Substitutions in a minibinder against an archaeal phosphoribosylformylglycinamidine synthase

The target, phosphoribosylformylglycinamidine synthase from Archaea (possibly a single domain): MSTVEMVVGLKIPDGTALSAKQALREMGFAELGGLARYAYYSFDIEGDAGQFREKISDADILVNANKHTVSFEVPTEGTSVLVQDREKPIGLMNTLRERLGMKEIRGMDAGTLWVLSIEGNARKESARKMAEELLANVHYQRYTVM

The starting binder: SEEEKEELIKRIMKYAFHALQDQETIQELLKLLKKSSGESSEAIIAEIEKYISSIKENLSQIEKDLEEILAL

Backbone model:
Amino acid sequence: MSTVEMVVGLKIPDGTALSAKQALREMGFAELGGLARYAYYSFDIEGDAGQFREKISDADILVNANKHTVSFEVPTEGTSVLVQDREKPIGLMNTLRERLGMKEIRGMDAGTLWVLSIEGNARKESARKMAEELLANVHYQRYTVM
Amino acid sequence: SEEEKEELIKRIMKYAFHALQDQETIQELLKLLKKSSGESSEAIIAEIEKYISSIKENLSQIEKDLEEILAL
């Protein structure tokens, strides 16, 4: 059993990420210099991770090769906030397993990975505040600052 | 006061952004629904209904905060 993480980004500028950055700066987070957004997926699989990475990168319900970038390495160049629903993505997992034949998937999570370029000290505390103030809806989501 | 108005505006910005995120999630779930069947479709529809409810709550909160601004 192994875990595979995948992040999916846009090839063109992300309008939602730009809107979030503008809102955070208007809320008083002047230290926020950059903000990127990725779809995040984590899979617990049986079998070969390399073969799975090849298969899942071709899954058209997650990746459109014309519009998306795919990476199996989580970005590390800034401070990150991973936002996830508390409820598991059962509908997505069942579709991958049953319609796309990916029965090796034994569990999965999904979310949004925000990568923040923060100026100054206490970058993780600033990221935590931005998650609380905007990036997460804490009524049904949890977030992790990395 | 101007401080109260500013706090209400920040809350409205938050609710509007959350509704935008919920709308994007519904769009992705609709794409998934086209490729699903049976019990998977029922689960996806239940998820869509959850996000619809979240949008309605956020819009209701926006209206409430706008009324509070007008009362200042």
């Amino acid at each position: 059993m192994s875990t595979v993480e995948m992040v999916v980004g846009l090839k063109i500028p992300d309008g939602t990420a730009l809107s979030a950055k503008q809102a955070l700066r208007e809320m008083g987070f002047a230290e926020l210099g950059g903000l990127a957004r990725y779809a995040y997926y984590s899979f617990d699989i049986e079998g070969d991770a390399g073969q799975f990475r090849e298969k899942i990168s071709d899954a058209d319900i997650l990746v459109n090769a014309n519009k998306h970038t795919v990476s199996f390495e989580v970005p590390t160049e800034g401070t990150s906030v991973l936002v996830q629903d508390r409820e598991k993505p059962i509908g997505l997992m069942n579709t991958l397993r049953e319609r796309l034949g990916m029965k090796e998937i034994r569990g999965m999570d999904a979310g949004t990975l925000w990568v923040l370029s923060i100026e100054g000290n206490a970058r993780k505390e600033s990221a935590r505040k931005m998650a609380e103030e905007l990036l997460a809806n804490v009524h049904y989501q949890r977030y992790t600052v990395m | 006061s101007e401080e109260e108005k500013e706090e209400l505006i920040k809350r409205i910005m938050k609710y509007a952004f959350h509704a935008l995120q919920d709308q994007e999630t519904i769009q992705e779930l609709l794409k998934l629904l086209k490729k699903s069947s049976g019990e998977s479709s029922e689960a996806i529809i239940a998820e869509i209904e959850k996000y619809i409810s979240s949008i309605k709550e956020n819009l209701s909160q926006i209206e409430k905060d706008l009324e509070e601004i007008l009362a200042l």

All structures and binding outcomes here were computed rather than measured.

The first trial gave the binder asparagine in place of Leu20, alanine in place of Glu24, isoleucine in place of Ser37 and serine in place of Tyr51. On the target, Leu20 had grazed Thr16, Glu24 had held Thr16 and Arg37, Ser37 had hydrogen-bonded to Arg99, and Tyr51 had engaged Asp85 and Tyr140. The set was classed as strongly reducing predicted affinity. No new side chain made steady contact, and the combined loss of polar bonds probably explained why the starting design remained the incumbent, or best so far.

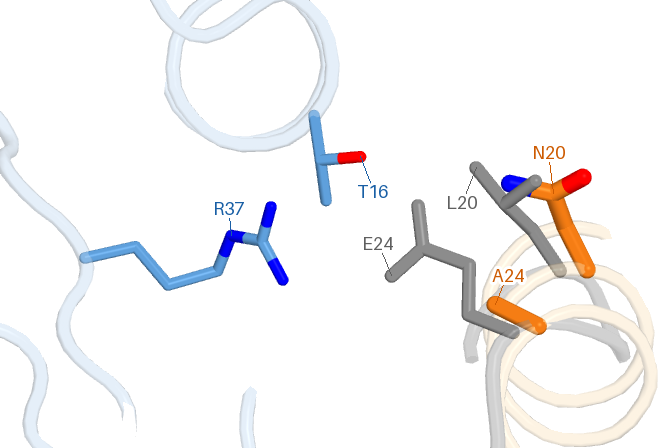
Alanine in place of Glu24 and asparagine in place of Leu20 near target Thr16 and Arg37, with old side chains gray, new ones orange and target residues blue. These views use one predicted model apiece and draw its polar contacts as dashes; the text follows the consensus of the predictions, so the two can differ.

The second trial put arginine in place of Lys14, which had skimmed target Met27, Glu133 and Leu134, and lysine in place of Tyr51. The pair likely made a tighter binder and became the incumbent. Arg14 packed on Glu133 and Leu134 and formed a salt bridge with Glu133, while Lys51 formed one with target Asp85. Positive charges apparently suited these acidic sites, though neither substitution was tested alone.

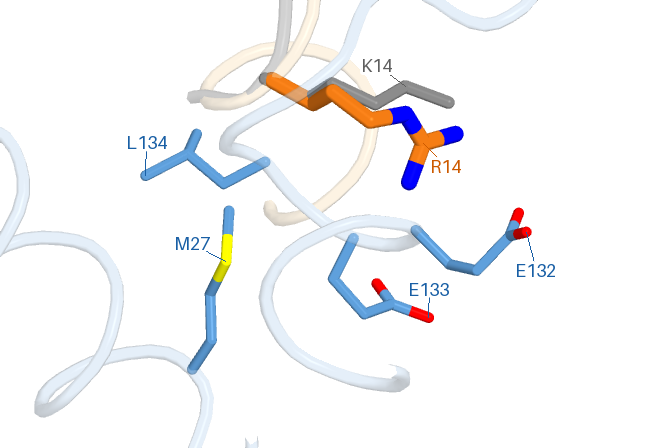
Arginine in place of Lys14, near target Met27, Glu133 and Leu134.

Next came isoleucine in place of Lys10, asparagine in place of Arg14 and arginine in place of Lys50. The old residues had engaged target Met27, Glu133 with Leu134, and Glu87, respectively. This variant was expected to bind far less avidly than the incumbent. It had no reliable binding geometry, perhaps partly because short, neutral asparagine could not replace arginine's reach and charge.

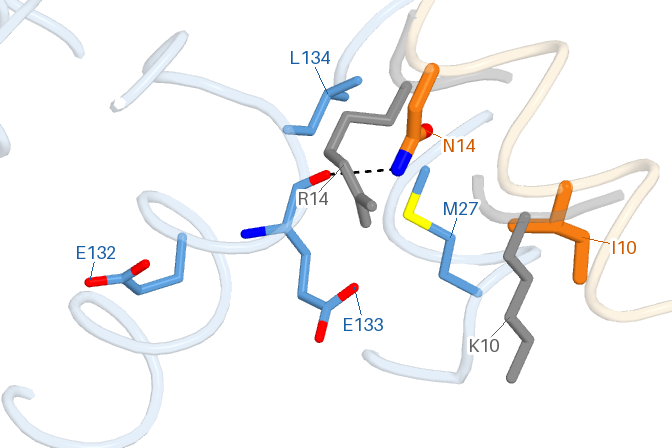
Asparagine in place of Arg14 and isoleucine in place of Lys10, near target Met27 and Glu133.

The fourth trial used glutamate in place of Arg14, methionine in place of Phe17 and phenylalanine in place of Lys51. Arg14 and Lys51 had paired with target acids, and Phe17 had rested against target Thr16, Ala20, Trp114 and Leu134. Predicted recognition was much poorer. No dependable complex emerged, plausibly because salt bridges and an aromatic ring were lost while a negative charge arrived beside Glu133.

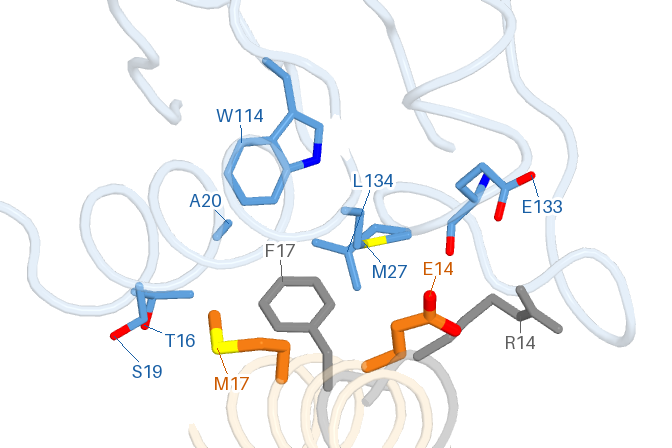
Methionine in place of Phe17 and glutamate in place of Arg14, near target Trp114, Glu133 and Leu134.

The fifth placed tyrosine in place of Phe17, glutamine in place of Glu24 and leucine in place of Lys50, whose partners had included target Trp114, Arg37 and Glu87, respectively. The computed classification was strongly affinity-reducing. The binder could not be placed with confidence. Tyrosine's hydroxyl may have suited the largely nonpolar site poorly, although charges were also removed.

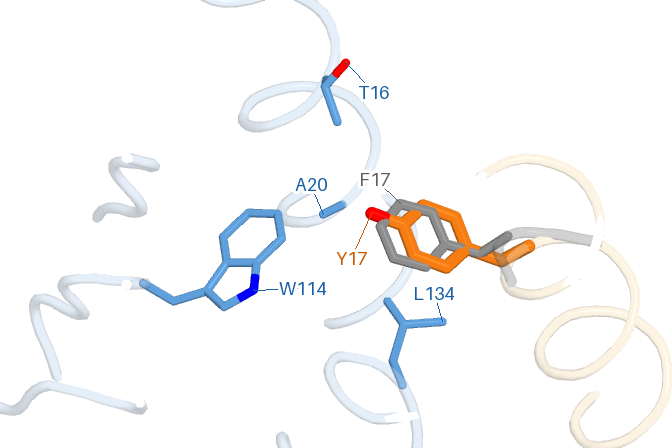
Tyrosine in place of Phe17, near target Thr16, Ala20, Trp114 and Leu134.

The sixth trial altered the second helix, with alanine in place of Ser40, histidine in place of Ala43 and isoleucine in place of Lys50. Ser40 and Ala43 had only brushed the target helix beginning at Ile90, while Lys50 had paired with Glu87. These substitutions likely tightened binding and were carried forward. Ala40 packed on target Asn94, His43 on Ile90, and Ile50 on Glu87 and Tyr140. The broader packing seemed to outweigh the lost salt bridge.

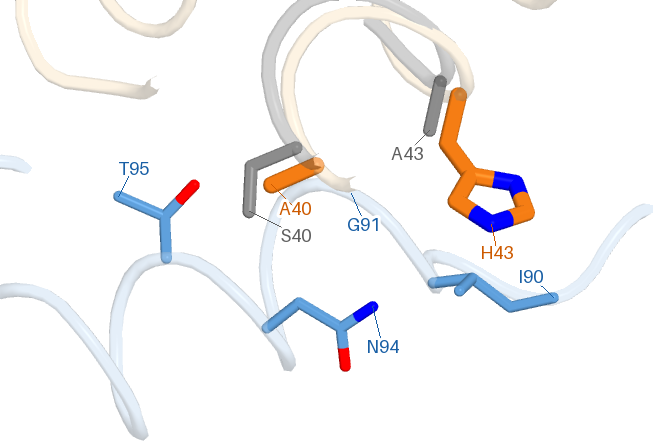
Alanine in place of Ser40 and histidine in place of Ala43, near target Ile90 and Asn94.

The seventh introduced tryptophan in place of Met13, glutamine in place of His18 and arginine in place of Ser53. Met13 had packed on target Ala23, His18 had hydrogen-bonded to the backbone of Leu134 and Ala136, and Ser53 had grazed Tyr140. The variant was predicted to bind less avidly. Trp13 lay against Glu26 instead, and Arg53 added little. Gln18 kept the bond to Ala136 but lost that to Leu134, suggesting an incomplete imitation of histidine.

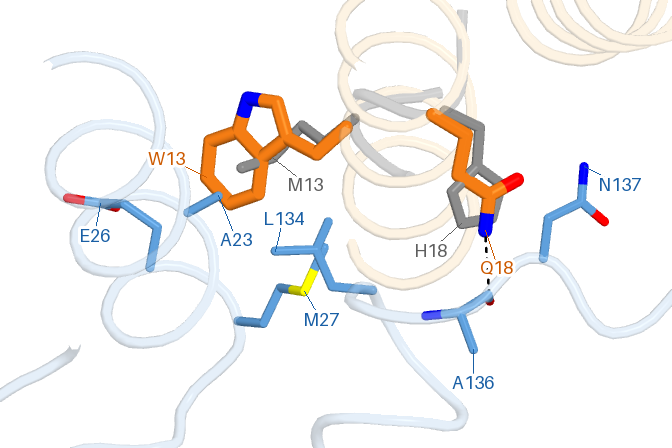
Glutamine in place of His18 and tryptophan in place of Met13, near target Glu26, Leu134 and Ala136.

The eighth trial combined alanine in place of Glu24, arginine in place of Ile44 and phenylalanine in place of Ile50. Glu24 had paired with target Arg37, Ile44 had covered Gly91, and Ile50 had lain on Glu87 and Tyr140. Modelled recognition was far poorer, with no trustworthy arrangement of the complex. A long, charged arginine may have been hard to accommodate against the target helix at Gly91.

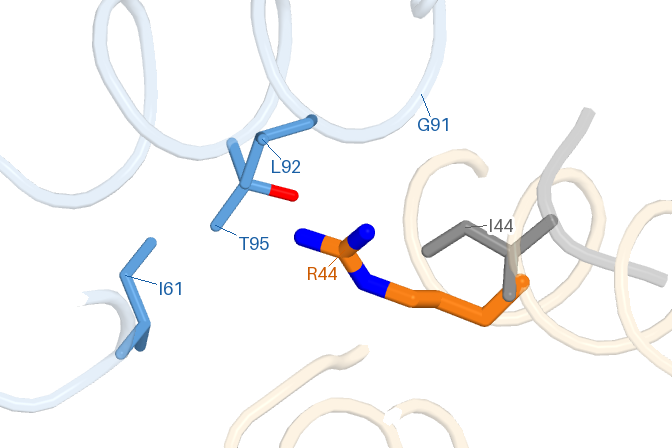
Arginine in place of Ile44, near target Ile61, Gly91, Leu92 and Thr95.

The ninth tested leucine in place of Phe17, aspartate in place of Gln21 and aspartate in place of Ser37. Phe17 had packed on target Ala20, Trp114 and Leu134, while Gln21 had lightly met Thr16, Arg37 and Trp114, and Ser37 had skimmed Arg99. The set was classed as sharply lowering predicted affinity. The binder's position was again uncertain. Leucine may have underfilled the ring's site, and acids near target arginines brought no evident rescue.

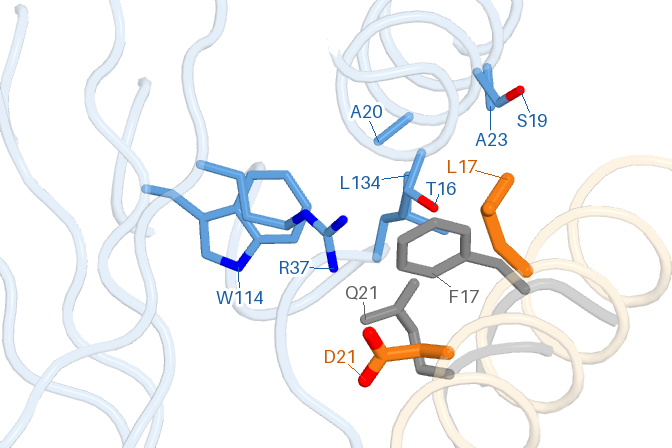
Leucine in place of Phe17 and aspartate in place of Gln21, near target Arg37, Trp114 and Leu134.

The tenth trial put asparagine in place of His18, glutamine in place of Ile44 and isoleucine in place of Glu47. His18 had gripped the target backbone, Ile44 had covered Gly91, and Glu47 had skirted the stretch from Lys88 to Gly91. The result was likely a much looser binder. Asn18 and Gln44 made only glancing contact, and Ile47 made no lasting contact. Asparagine was probably too short for histidine's hydrogen bonds.

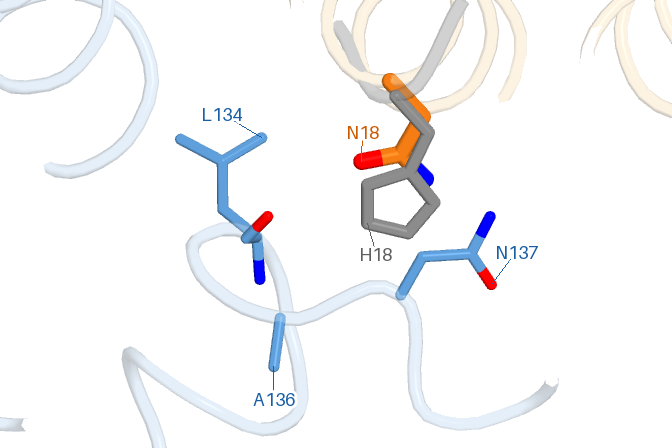
Asparagine in place of His18, near target Leu134, Ala136 and Asn137.

The eleventh brought asparagine in place of Ser36, phenylalanine in place of Ser37, asparagine in place of His43 and asparagine in place of Ser54. In order, these had touched target Thr95, Arg99 (lightly), Ile90, and Asn137 with Tyr140. The variant was expected to bind less avidly. Asn36 bonded to Thr95 and Arg99, and Phe37 packed on Arg99. However, Asn43 left Ile90, Asn54 lost the bond to Asn137, and the binder's Ile44 and Ile50 lost their packing. Gains in the loop apparently came at the second helix's expense.

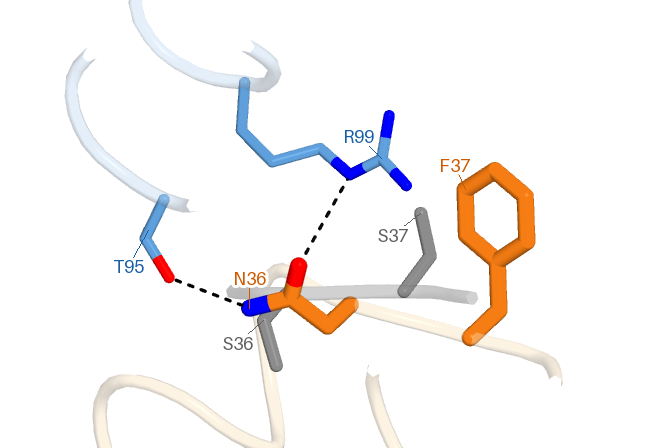
Asparagine in place of Ser36 and phenylalanine in place of Ser37, near target Thr95 and Arg99.

The twelfth trial used tyrosine in place of Phe17, tyrosine in place of Glu47, glycine in place of Ile50 and tryptophan in place of Ser54. Phe17 had reached target Trp114, Glu47 had made only faint contact, and Ile50 and Ser54 had both packed on Tyr140. Predicted recognition fell steeply. Tyr47 bonded to target Asp85 and Trp54 packed on His139 and Tyr140, but Tyr17 lost Trp114 and Gly50 held nothing. The added rings seemingly could not repay those losses, and glycine may also have loosened the helix.

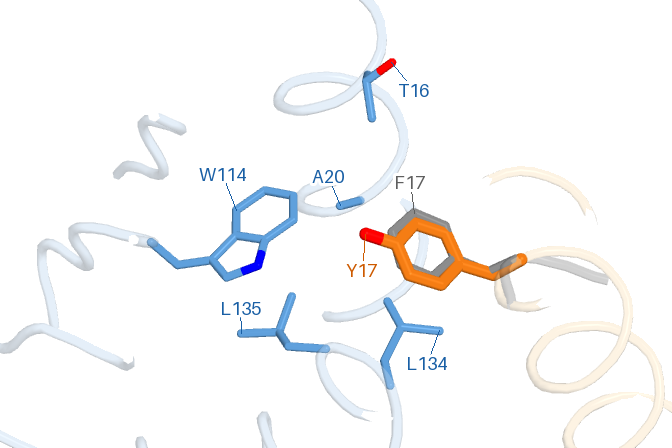
Tyrosine in place of Phe17, near target Ala20, Trp114 and Leu134.

The thirteenth placed phenylalanine in place of Met13, arginine in place of Ser36, valine in place of Ile44 and histidine in place of Glu57. Their target partners had been Ala23, Thr95, Gly91 and Tyr140, respectively. The computed classification was strongly affinity-reducing. Phe13 and Val44 preserved their packing, but Arg36 left Thr95, His57 lost glutamate's hydrogen bond to Tyr140, and the binder's Ile50 slipped off that ring. A weakened hold on Tyr140 was one plausible cause.

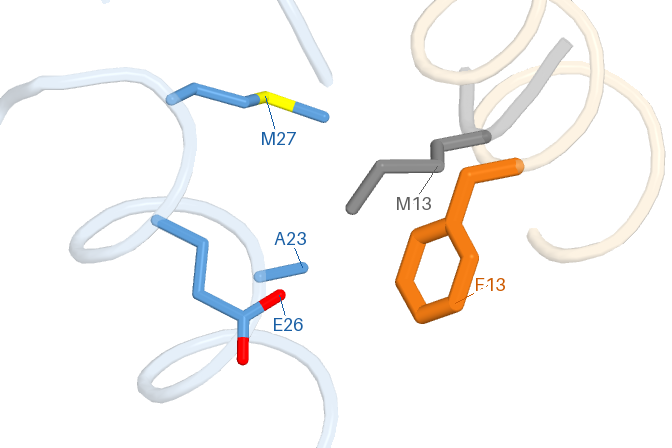
Phenylalanine in place of Met13, near target Ala23, Glu26 and Met27.

The fourteenth trial tested valine in place of Met13, leucine in place of Glu24 and valine in place of Leu32. Met13 had touched target Ala23, Glu24 had paired with Arg37, and Leu32 had packed on Ile61, Leu92 and Thr95. The binder was likely neither tighter nor looser, and the incumbent stayed. Val13 shifted to Met27, Val32 kept Leu92 and Thr95, and Leu24 merely grazed Thr16. The Arg37 salt bridge thus looked dispensable, and unlikely by itself to explain the earlier declines.

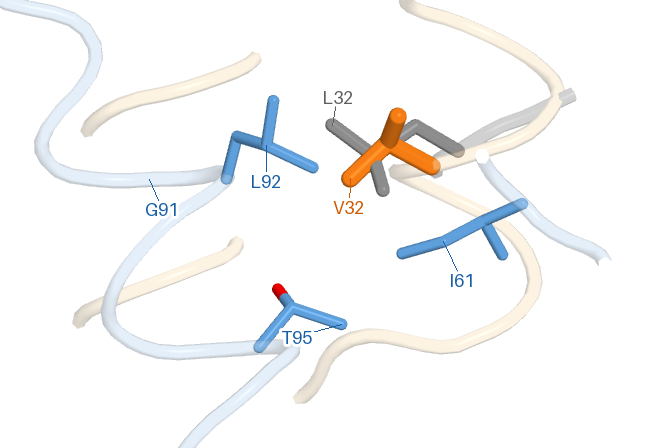
Valine in place of Leu32, near target Ile61, Leu92 and Thr95.

The fifteenth combined proline in place of Arg14, leucine in place of Phe17, glutamine in place of Ile50 and aspartate in place of Glu57. Arg14 had paired with target Glu133, Phe17 had reached Ala20 and Trp114, and Ile50 and Glu57 had met Tyr140. The variant was predicted to bind far less avidly. Gln50 and Asp57 still reached Tyr140, but Pro14 forfeited the salt bridge, Leu17 lost Ala20 and Trp114, and the binder's His18 released Ala136. Proline may have distorted the first helix.

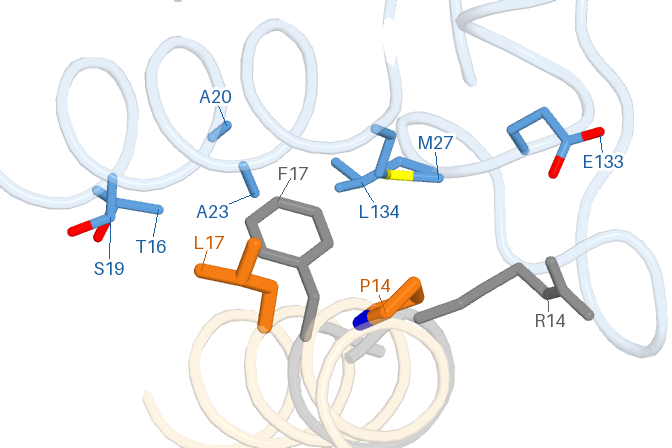
Leucine in place of Phe17 and proline in place of Arg14, near target Ala20, Glu133 and Leu134.

The sixteenth trial introduced glutamine in place of Arg11, arginine in place of Lys35, valine in place of Ile44 and threonine in place of Ser53. Arg11 had lacked a steady partner, Lys35 had paired with target Asp60, Ile44 had covered Gly91, and Ser53 had grazed Tyr140. Predicted recognition was better, and this variant became the incumbent. Arg35 kept the salt bridge and also packed on target Ile61, while the binder's Met13 gained Glu26. The other substituted positions behaved as before, so the extra packing was a possible but unisolated cause.

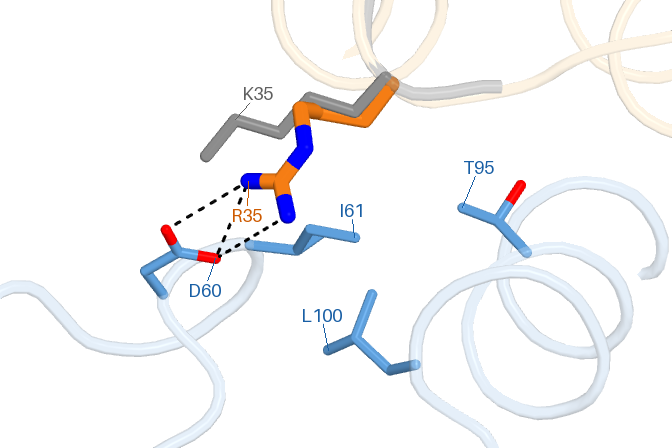
Arginine in place of Lys35, near target Asp60 and Ile61.

The seventeenth put leucine in place of Gln21, glycine in place of Val44 and valine in place of Glu47. Only Val44, on target Gly91, had made firm contact. The set was classed as reducing predicted affinity. Leu21 remained marginal, and neither Gly44 nor Val47 held the target. Because Gly91 has no side chain, the binder probably had to supply the bulk there.

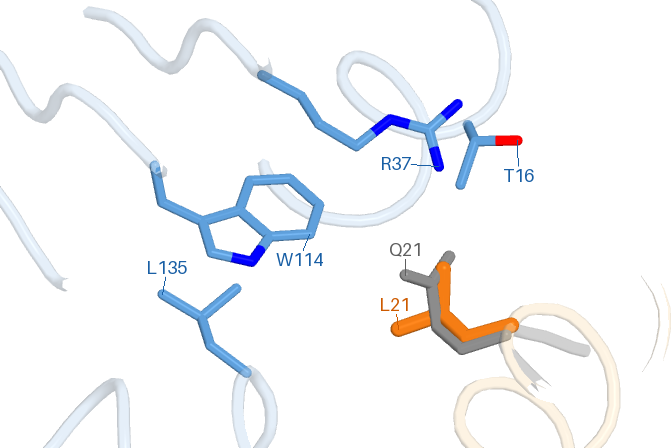
Leucine in place of Gln21, near target Thr16, Arg37 and Trp114.

The eighteenth trial used leucine in place of Met13, asparagine in place of Phe17, leucine in place of Ala40 and glutamine in place of His43. These had packed, respectively, on target Ala23 and Glu26, the Trp114 site, Asn94 and Ile90. The binder was likely much looser. Leu40 extended to Glu98 and Arg99, and Gln43 bonded to Asn94, but Leu13 lost its packing. Asn17 bonded to target Ser19 and, of the ring's partners, kept only Leu134. New polar bonds apparently could not replace nonpolar burial.

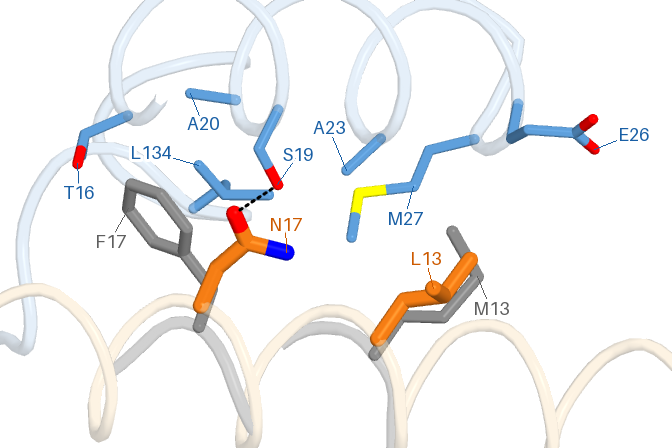
Asparagine in place of Phe17 and leucine in place of Met13, near target Ser19, Glu26 and Leu134.

The nineteenth brought asparagine in place of His18, glutamine in place of Arg35, glycine in place of Ser37 and leucine in place of Ile50. His18 had bonded to the target backbone, Arg35 had paired with Asp60, Ser37 had skimmed Arg99, and Ile50 had packed on Glu87 and Tyr140. The variant was expected to bind less avidly. Asn18 lost the backbone bonds, Gln35 traded the salt bridge for a hydrogen bond, Gly37 stayed marginal and Leu50 left Tyr140. These losses may have added up.

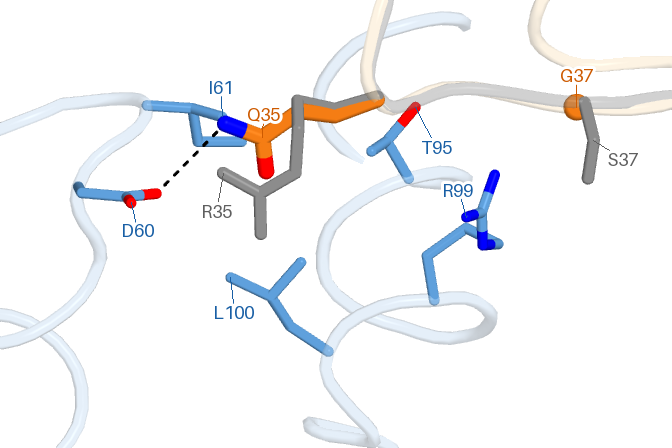
Glutamine in place of Arg35 and glycine in place of Ser37, near target Asp60 and Arg99.

The best design came from the sixteenth trial and included the substitutions of the second and sixth. Its interface was modelled with confidence, and its predicted binding far exceeded that of the start.

The final binder: SEEEKEELIKQIMRYAFHALQDQETIQELLKLLKRSSGEASEHVIAEIEIKITSIKENLSQIEKDLEEILAL

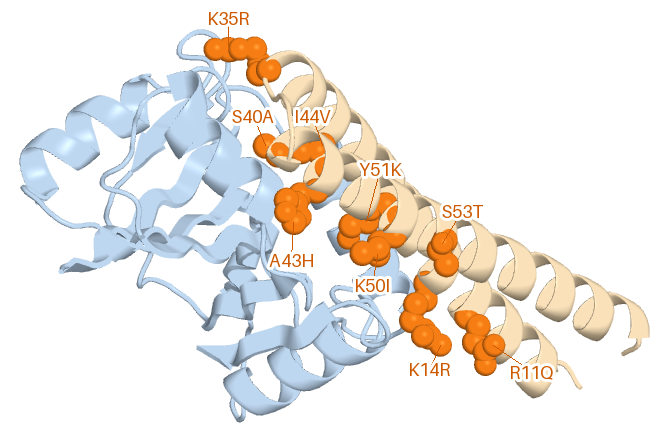
The final complex, with the target pale blue, the binder pale orange and side chains differing from the start as orange spheres.

On the binder's first helix, the predictions favored phenylalanine at 17 against target Ala20, Trp114 and Leu134, and histidine at 18 bonding to the backbone of Leu134 and Ala136. Every variant that replaced either fared worse, though always alongside other substitutions. They also favored arginine at 14 beside target Glu133, where the final model showed packing without the earlier salt bridge, and arginine at 35 against Asp60 and Ile61. Positions 13, 24 and 32 tolerated some aliphatic replacements.

On the second helix, the predictions favored alanine at 40 and histidine at 43 against target Asn94 and Ile90, valine or isoleucine at 44 over Gly91, and lysine at 51 for Asp85. Target Tyr140 was best served by isoleucine at 50, serine at 54 and glutamate at 57. The predictions argued against glycine or proline at helical contacts, polar side chains at 17 or 44, an acid at 14, and new peripheral contacts gained at the cost of established packing.